User: Which surface of the Lachnospiraceae penicillinase repressor does this nanobody cover?

Target: MKELHELTKSELEIMKILWQADHDLLLSEILPLIEQKFNKSWKRQTVSTFLSHLIEKGVATSYRKGRYFYYRAIVTEDSYKLNEINNTVNFWCNGSVKNLISALCDQEKLSISQTEKIERILDELDN

Starting nanobody: EVQLVESGGGLVQAGGSLRLSCVASGIISDDNVMAWYRQPPGNERDWVATIFDDRTTYADSVKGRFTVSRDNAKNTLYLQMNSLEPEDTATYYCWDYDRNIWGQGTLVTVSS

Structure prediction before any mutation:
């Protein structure tokens, strides 16, 4: 599977809108959804520019139906999430899922009992 | 689980009016983006109108003739359709964005 292009935060926010919907969306539909989910009152042209970038990056596509353009994602959210998680683990955790989990557990201030359970589960998976 | 049920469809003469209702079995609020779509016979489903908070947007083909509103106390979304034309003949559906659920639809037939 080819690696996916890195998306900016704004581009990812638009992808979240496209992934959530169970059908292809018009630009007129995307505008209020962006405002609802991300508190952004972007102008139509701004969103259109972000959509063009997403299409160039190969994560979205558009087509014409009548006088309107419809947009959809062409990579799944799960495949994008997996790619981003792998990149994060490789860059920050030297490819170690245990290191990622340990860092998250330290942040969440888990109890000693909870930490021991997580470590035991991880050790069992390695064996 | 939330369900949506549309009603108010029927046969109407061109130039007439109808009011559609979409009743949700759970809470809807100003935070929900909800929309009306329609599917003309033998065609794909088309967007009609969207409501979020107190803001509404409409497809060009219905602007000035259709008005969407909601009553959060009744968990109900409305579509007021005026100056109906034969081209408005379709099954009308409501849609809840966050839940990705659709109603069963209500048929509107506009005779010339």
């Amino acid at each position: 599977m080819k690696e996916l292009h890195e998306l900016t935060k704004s581009e990812l926010e638009i992808m979240k809108i496209l992934w959530q919907a169970d059908h292809d969306l018009l630009l007129s539909e995307i505008l209020p959804l962006i405002e609802q989910k991300f508190n952004k009152s972007w102008k139509r042209q701004t969103v259109s520019t972000f959509l063009s970038h997403l299409i160039e990056k190969g994560v979205a596509t558009s087509y014409r139906k009548g006088r309107y353009f419809y947009y959809r994602a062409i990579v799944t959210e799960d495949s994008y999430k997996l790619n981003e998680i792998n990149n994060t683990v490789n860059f920050w955790c030297n490819g170690s899922v245990k290191n990622l989990i340990s860092a998250l557990c330290d942040q969440e201030k888990l109890s000693i009992s909870q930490t021991e359970k997580i470590e035991r589960i991880l050790d069992e998976l390695d064996n | 689980e939330v369900q949506l049920v549309e009603s108010g469809g029927g046969l109407v003469q061109a130039g007439g009016s109808l009011r559609l209702s979409c009743v949700a079995s759970g809470i809807i609020s100003d935070d929900n983006v909800m929309a009306w779509y329609r599917q003309p016979p033998g065609n794909e489903r088309d967007w009609v109108a969207t409501i979020f908070d107190d803001r509404t947007t409409y497809a060009d083909s219905v602007k000035g003739r259709f008005t969407v509103s909601r009553d959060n106390a009744k968990n109900t979304l409305y579509l007021q359709m005026n100056s109906l034309e034969p081209e408005d003949t379709a099954t009308y559906y409501c849609w809840d964005y966050d839940r990705n659920i659709w109603g069963q639809g209500t048929l509107v037939t506009v005779s010339s």

Expert: It covers two helical stretches and their connecting loop, roughly Q20 to K37, plus strand residues K65 and Y68. The nanobody's CDR3 sits by target Q20, A21 and D22, CDR1 and CDR2 meet the helix around Q36, and the framework covers H23, L26 and E29. Numbering is sequential along each chain, with no antibody scheme. All structures are computed, and each change in binding reflects how a structure prediction model rates the variant's interface, not a measurement.

User: What do R55Y and W95Y do to the nanobody?

Expert: Together they score far below the start. R55 forms a salt bridge with target E35, and W95 rests against target A21 and H23. Tyrosine offers neither the charge nor as broad a ring, but the variant has no reliable pose, and either substitution could be responsible.

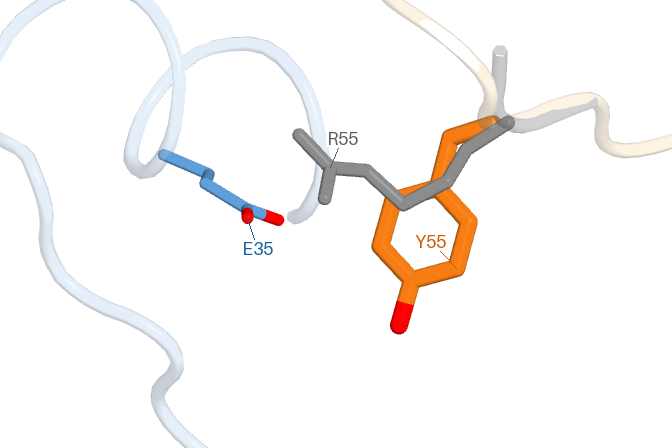
R55Y overlaid on the earlier pose near target E35, with the old side chain gray, the new one orange and the target blue. In every panel, a dashed line is a polar contact in that particular model; a bond that most other predictions lack is treated as absent in the text.

User: And F52D with D98S?

Expert: Predicted affinity decreases sharply from the start. F52 lies against target E35 and Q36, while D98 pairs with target K37 and hydrogen-bonds to Q36. An acid beside E35 or the lost charge pair could hurt, though the variant's placement is too uncertain to tell.

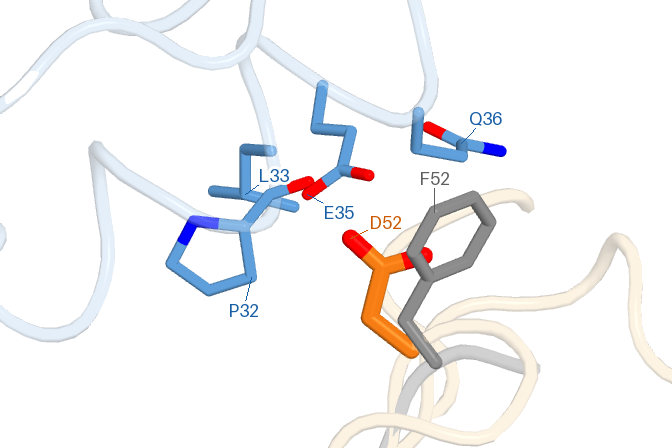
F52D on the earlier pose, beside target P32, E35 and Q36.

User: What about Y97R alone?

Expert: It is computed to be strongly unfavorable. The tyrosine nestles among target Q20, A21, L33 and K37. Arginine yields no dependable pose, perhaps because a flexible, positive side chain suits neither the nonpolar surface nor the nearby lysine.

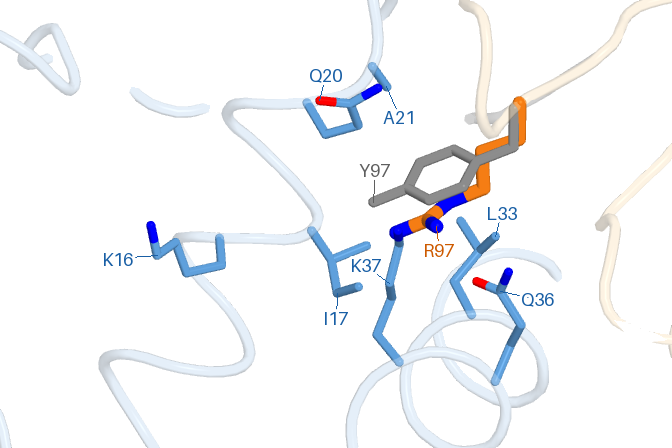
Y97R on the earlier pose, among target Q20, A21, L33 and K37.

User: How does N100Y fare?

Expert: It is predicted to destabilize the complex greatly. N100 hydrogen-bonds to the target backbone at Q20 and D22 and fits against A21 and D22. A bulky ring probably cannot reproduce those close polar contacts, and no clear binding arrangement emerges.

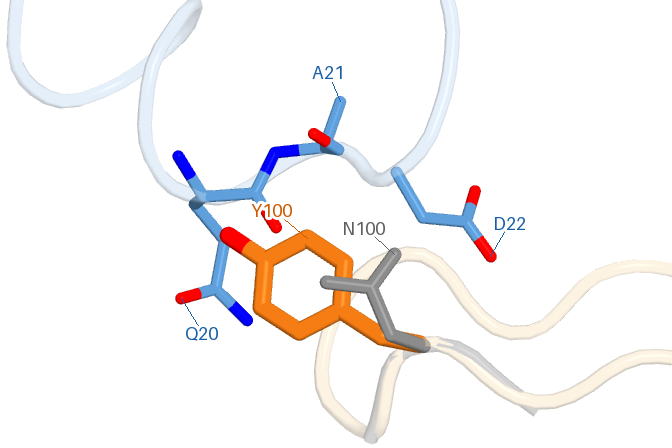
N100Y on the earlier pose, by target Q20, A21 and D22.

User: And D98Y?

Expert: This step scores far below the starting design. Tyrosine cannot keep aspartate's salt bridge to target K37 and may crowd Q20 and Q36, although its own contacts are uncertain.

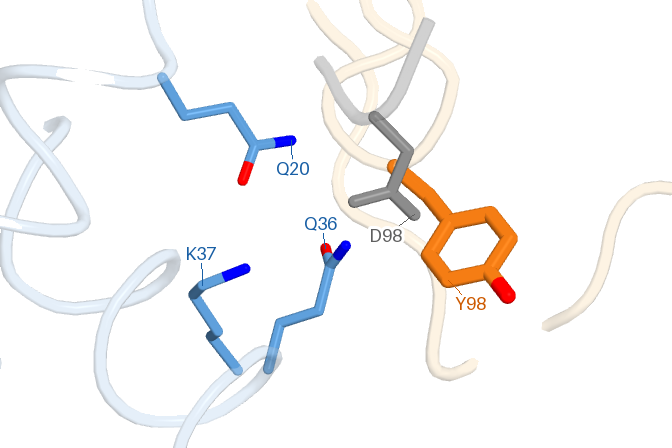
D98Y with target Q20, Q36 and K37.

User: What happens with T50K and R55E?

Expert: The pair is computed to be highly unfavorable. T50 only grazes target P32, so lysine may force a charge against that nonpolar ring, while R55E could turn attraction to target E35 into repulsion. There is no trustworthy pose to check either idea against.

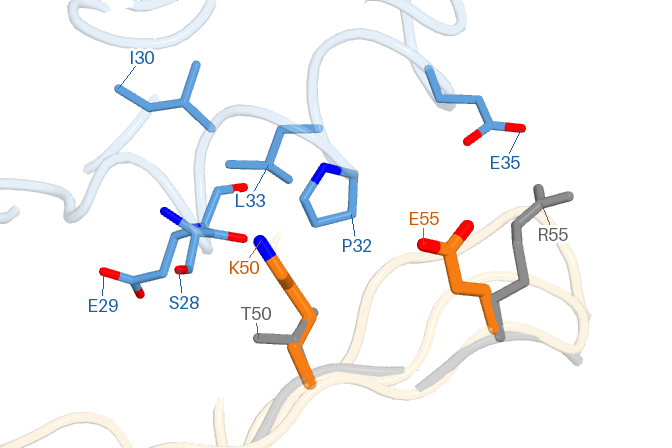
T50K and R55E on the earlier pose, near target E29, P32 and E35.

User: How about T50W with N100T?

Expert: Predicted affinity decreases steeply. Tryptophan may be too large beside target P32, and threonine too short for asparagine's bonds to the target backbone. The new contacts are unresolved, and the two effects cannot be separated.

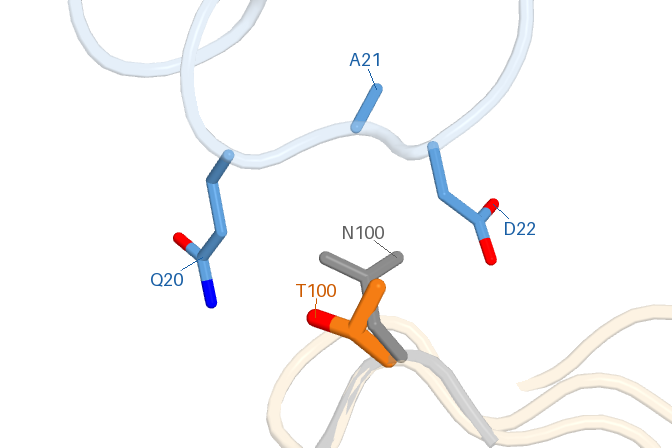
N100T beside target Q20, A21 and D22.

User: What does N100D do?

Expert: It scores far below the start, which remains the best design so far. Aspartate has nearly asparagine's shape, but cannot donate a side-chain hydrogen bond and brings negative charge toward target D22. Though the variant cannot be placed reliably, this suggests that the amide's chemistry matters beyond its size.

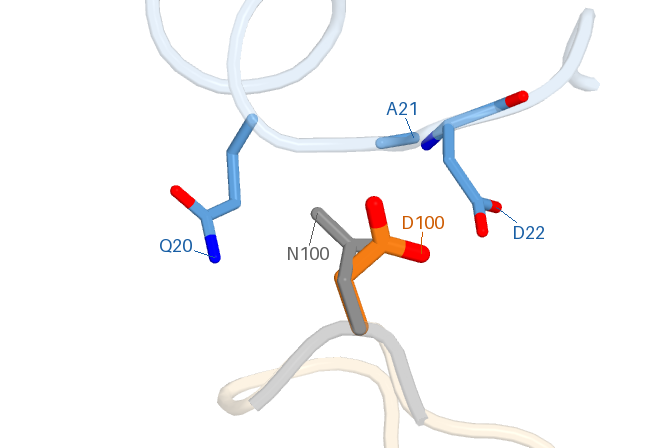
N100D on the earlier pose, next to target Q20, A21 and D22.

User: And Y97K?

Expert: Lysine is predicted to destabilize the complex severely. Like arginine, it replaces the ring against target L33 and K37 with a positive charge and leaves the pose in doubt. This patch seems to prefer an uncharged partner.

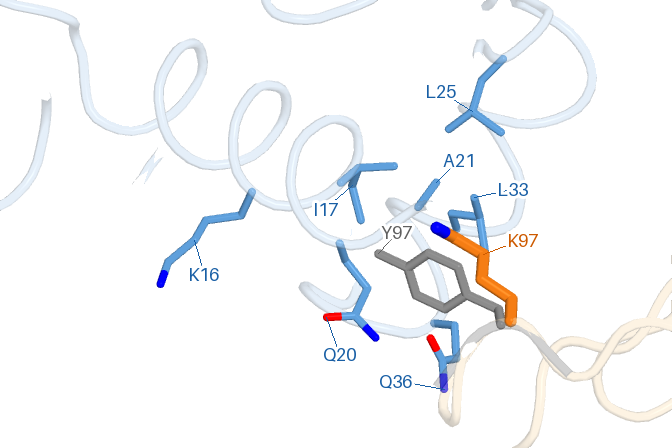
Y97K on the earlier pose, among target I17, Q20, A21 and L33.

User: What comes of T57W with Y97F?

Expert: Predicted affinity increases greatly, making this the best design so far, and both substitutions carry forward. T57 merely brushes target S28, whereas W57 lies against P32. F97 contacts target I17, Q20 and L33, giving up tyrosine's contacts with A21 and K37 and its backbone hydrogen bond to Q20. Binder W95 also loses target A21, and binder D98 its backbone bond to Q20. Better nonpolar packing plausibly outweighs these losses, but neither substitution can be credited alone.

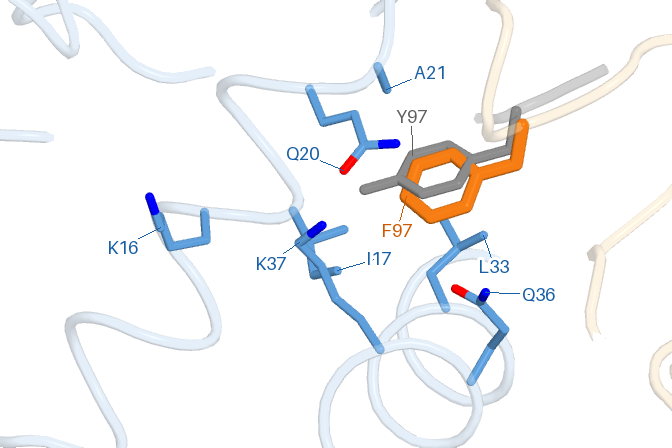
Y97F surrounded by target I17, Q20, A21, L33 and K37.

User: On that design, what do T50M and N100Y do?

Expert: They score far below it. T50 now sits against target P32, and N100 still bonds to the target backbone, but the variant has no convincing pose. N100Y alone is already unfavorable in the starting design, so this says little about methionine.

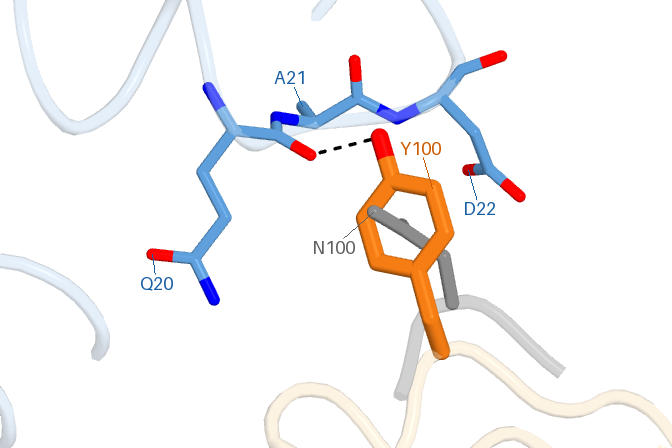
N100Y near target Q20, A21 and D22.

User: What about W57D?

Expert: It is computed to be much less favorable than the best design so far. Tryptophan offers target P32 a broad face, as aromatic rings often do with proline. A small, charged aspartate presumably cannot replace it, and the nanobody's placement becomes uncertain.

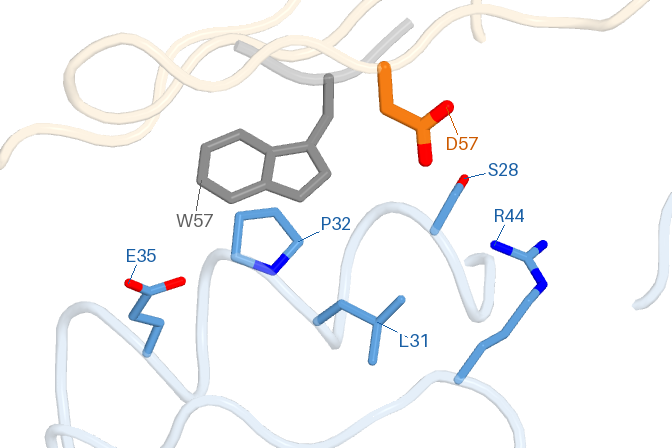
W57D with target S28, L31, P32 and E35.

User: And D31R?

Expert: Predicted affinity is essentially unchanged, and D31 stays. Either residue hydrogen-bonds to target Q36 through its own backbone, which probably explains why reversing the side chain's charge matters so little.

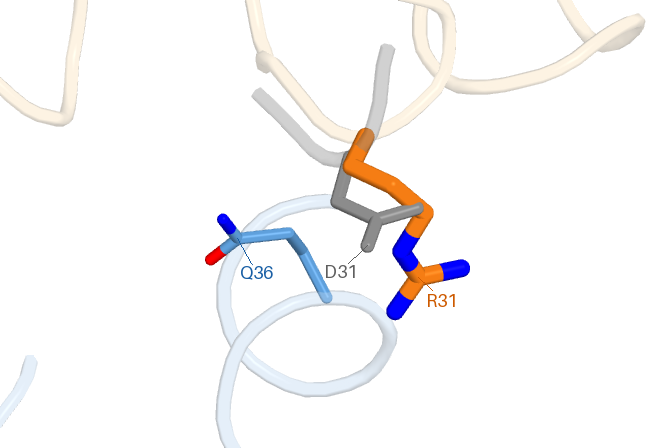
D31R beside target Q36.

User: How do W57G and N100F fare together?

Expert: They are predicted to destabilize the complex greatly. Glycine removes the ring covering target P32, and phenylalanine removes the amide that bonds to target Q20 and D22. Either loss might suffice, and no reliable pose distinguishes them.

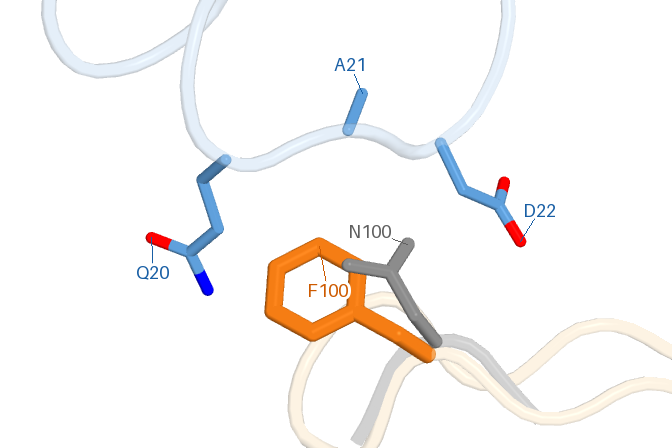
N100F on the earlier pose, by target Q20, A21 and D22.

User: What does F97D give?

Expert: It gives a large decrease in predicted affinity. The phenyl ring meets target I17, Q20 and L33, a mostly nonpolar patch where burying a carboxylate would probably be costly. Aspartate's own contacts cannot be assigned.

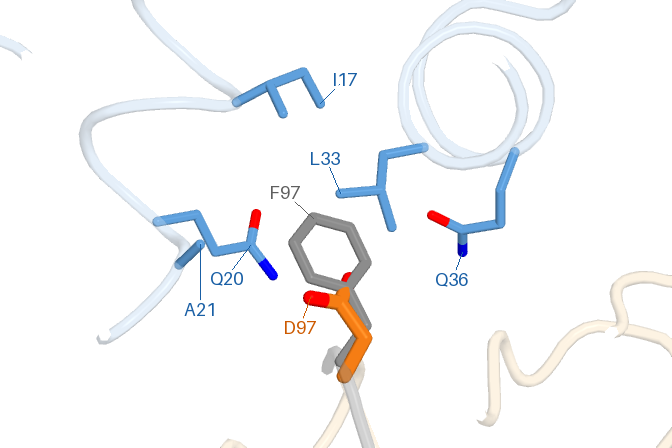
F97D on the earlier pose, among target I17, Q20 and L33.

User: And D98L?

Expert: This step scores far below the best design so far. There, D98 only skims target Q20 and Q36. Leucine settles against Q36, as does binder F97, while binder N100 loses contact with target A21. These shifts do not readily explain so large a drop, though losing the negative charge near target K37 may contribute.

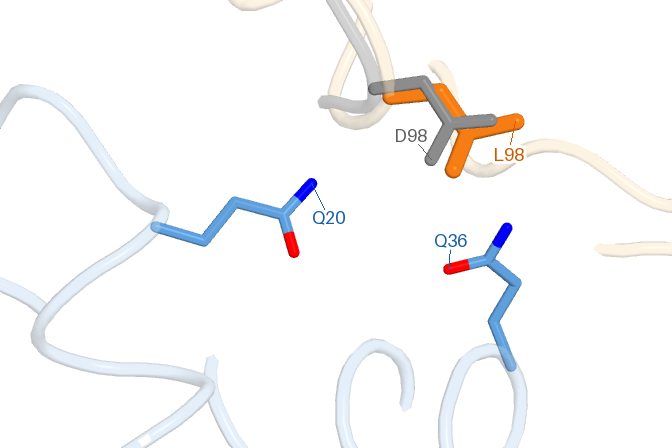
D98L next to target Q20 and Q36.

User: What happens with N100S?

Expert: It is computed to be unfavorable, though less severely than the other substitutions here. Serine hardly reaches target Q20 and D22, and the hydrogen bonds to their backbone disappear. It seems small enough to fit but too short to do asparagine's job.

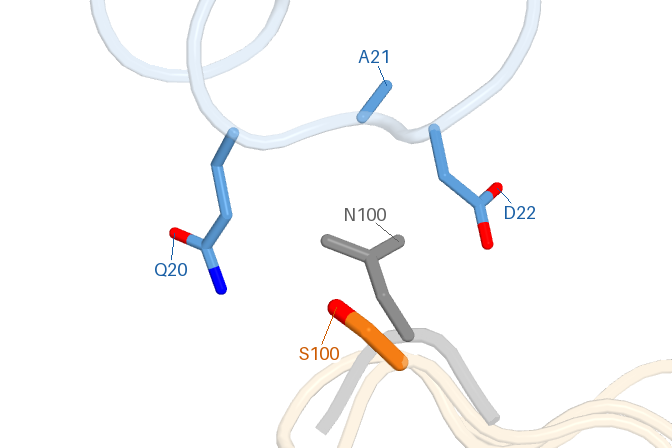
N100S with target Q20, A21 and D22.

User: How about R55T with N100G?

Expert: Predicted affinity decreases markedly. Threonine cannot form arginine's salt bridge with target E35, and glycine has no side chain to reach the target backbone. The pose is uncertain, as is each substitution's share of the loss.

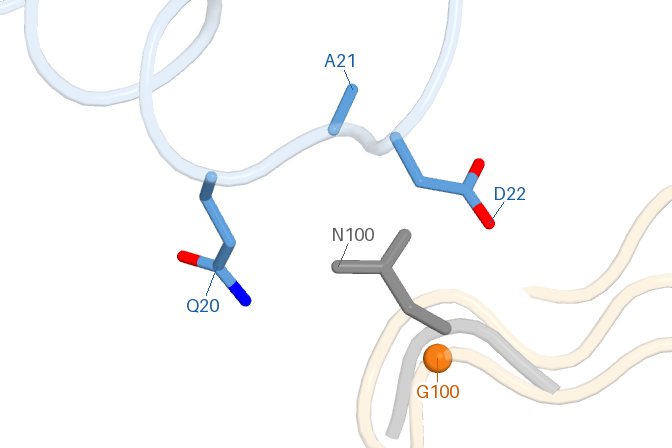
N100G on the earlier pose, near target Q20, A21 and D22.

User: And F52T?

Expert: It scores above the best design so far and is kept. Phenylalanine leans on target E35 and Q36, whereas threonine contacts P32 and Q36. Binder D53 gains packing and a backbone hydrogen bond with Q36, and binder D31 shifts its backbone bond from Q36 to K37. Meanwhile, binder D46 loses its salt bridge to target K65, and binder D60 a hydrogen bond to target Y68. A smaller, neutral side chain may let CDR2 settle closer to the helix.

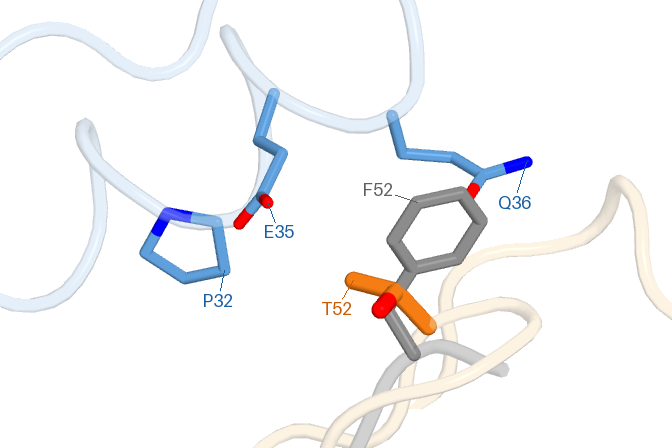
F52T beside target P32, E35 and Q36.

User: Which design is best overall?

Expert: The one carrying F52T, T57W and Y97F, which scores far above the start and has a confidently predicted interface. In its model, W57 also reaches target L31, F97 and D98 both contact target K37 and make backbone bonds to Q20, and W95 again meets target A21.

Final nanobody: EVQLVESGGGLVQAGGSLRLSCVASGIISDDNVMAWYRQPPGNERDWVATITDDRTWYADSVKGRFTVSRDNAKNTLYLQMNSLEPEDTATYYCWDFDRNIWGQGTLVTVSS

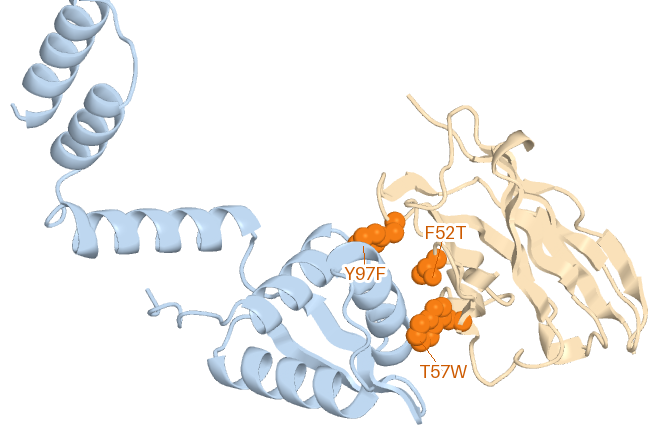
The final complex, with the target pale blue, the binder pale orange and the side chains changed by F52T, T57W and Y97F as orange spheres.

User: So what does this target want from a binder?

Expert: The predictions favor aromatic side chains at binder 57 and 97, covering the target's nonpolar patches at L31 and P32 and at I17 and L33. They favor asparagine at 100 for the target backbone at Q20 and D22, aspartate at 98 near target K37, and a compact, neutral threonine at 52.

Binder T50, R55 and W95 seem worth keeping, though they change only in paired substitutions. Binder V33, Y37, E44, W47 and W102 also carry the modelled interface but are untested, while position 31 accepts either aspartate or arginine. The predictions argue against charge at 97, aspartate at 57, leucine or tyrosine at 98, and every replacement tried for N100, even one of nearly the same shape.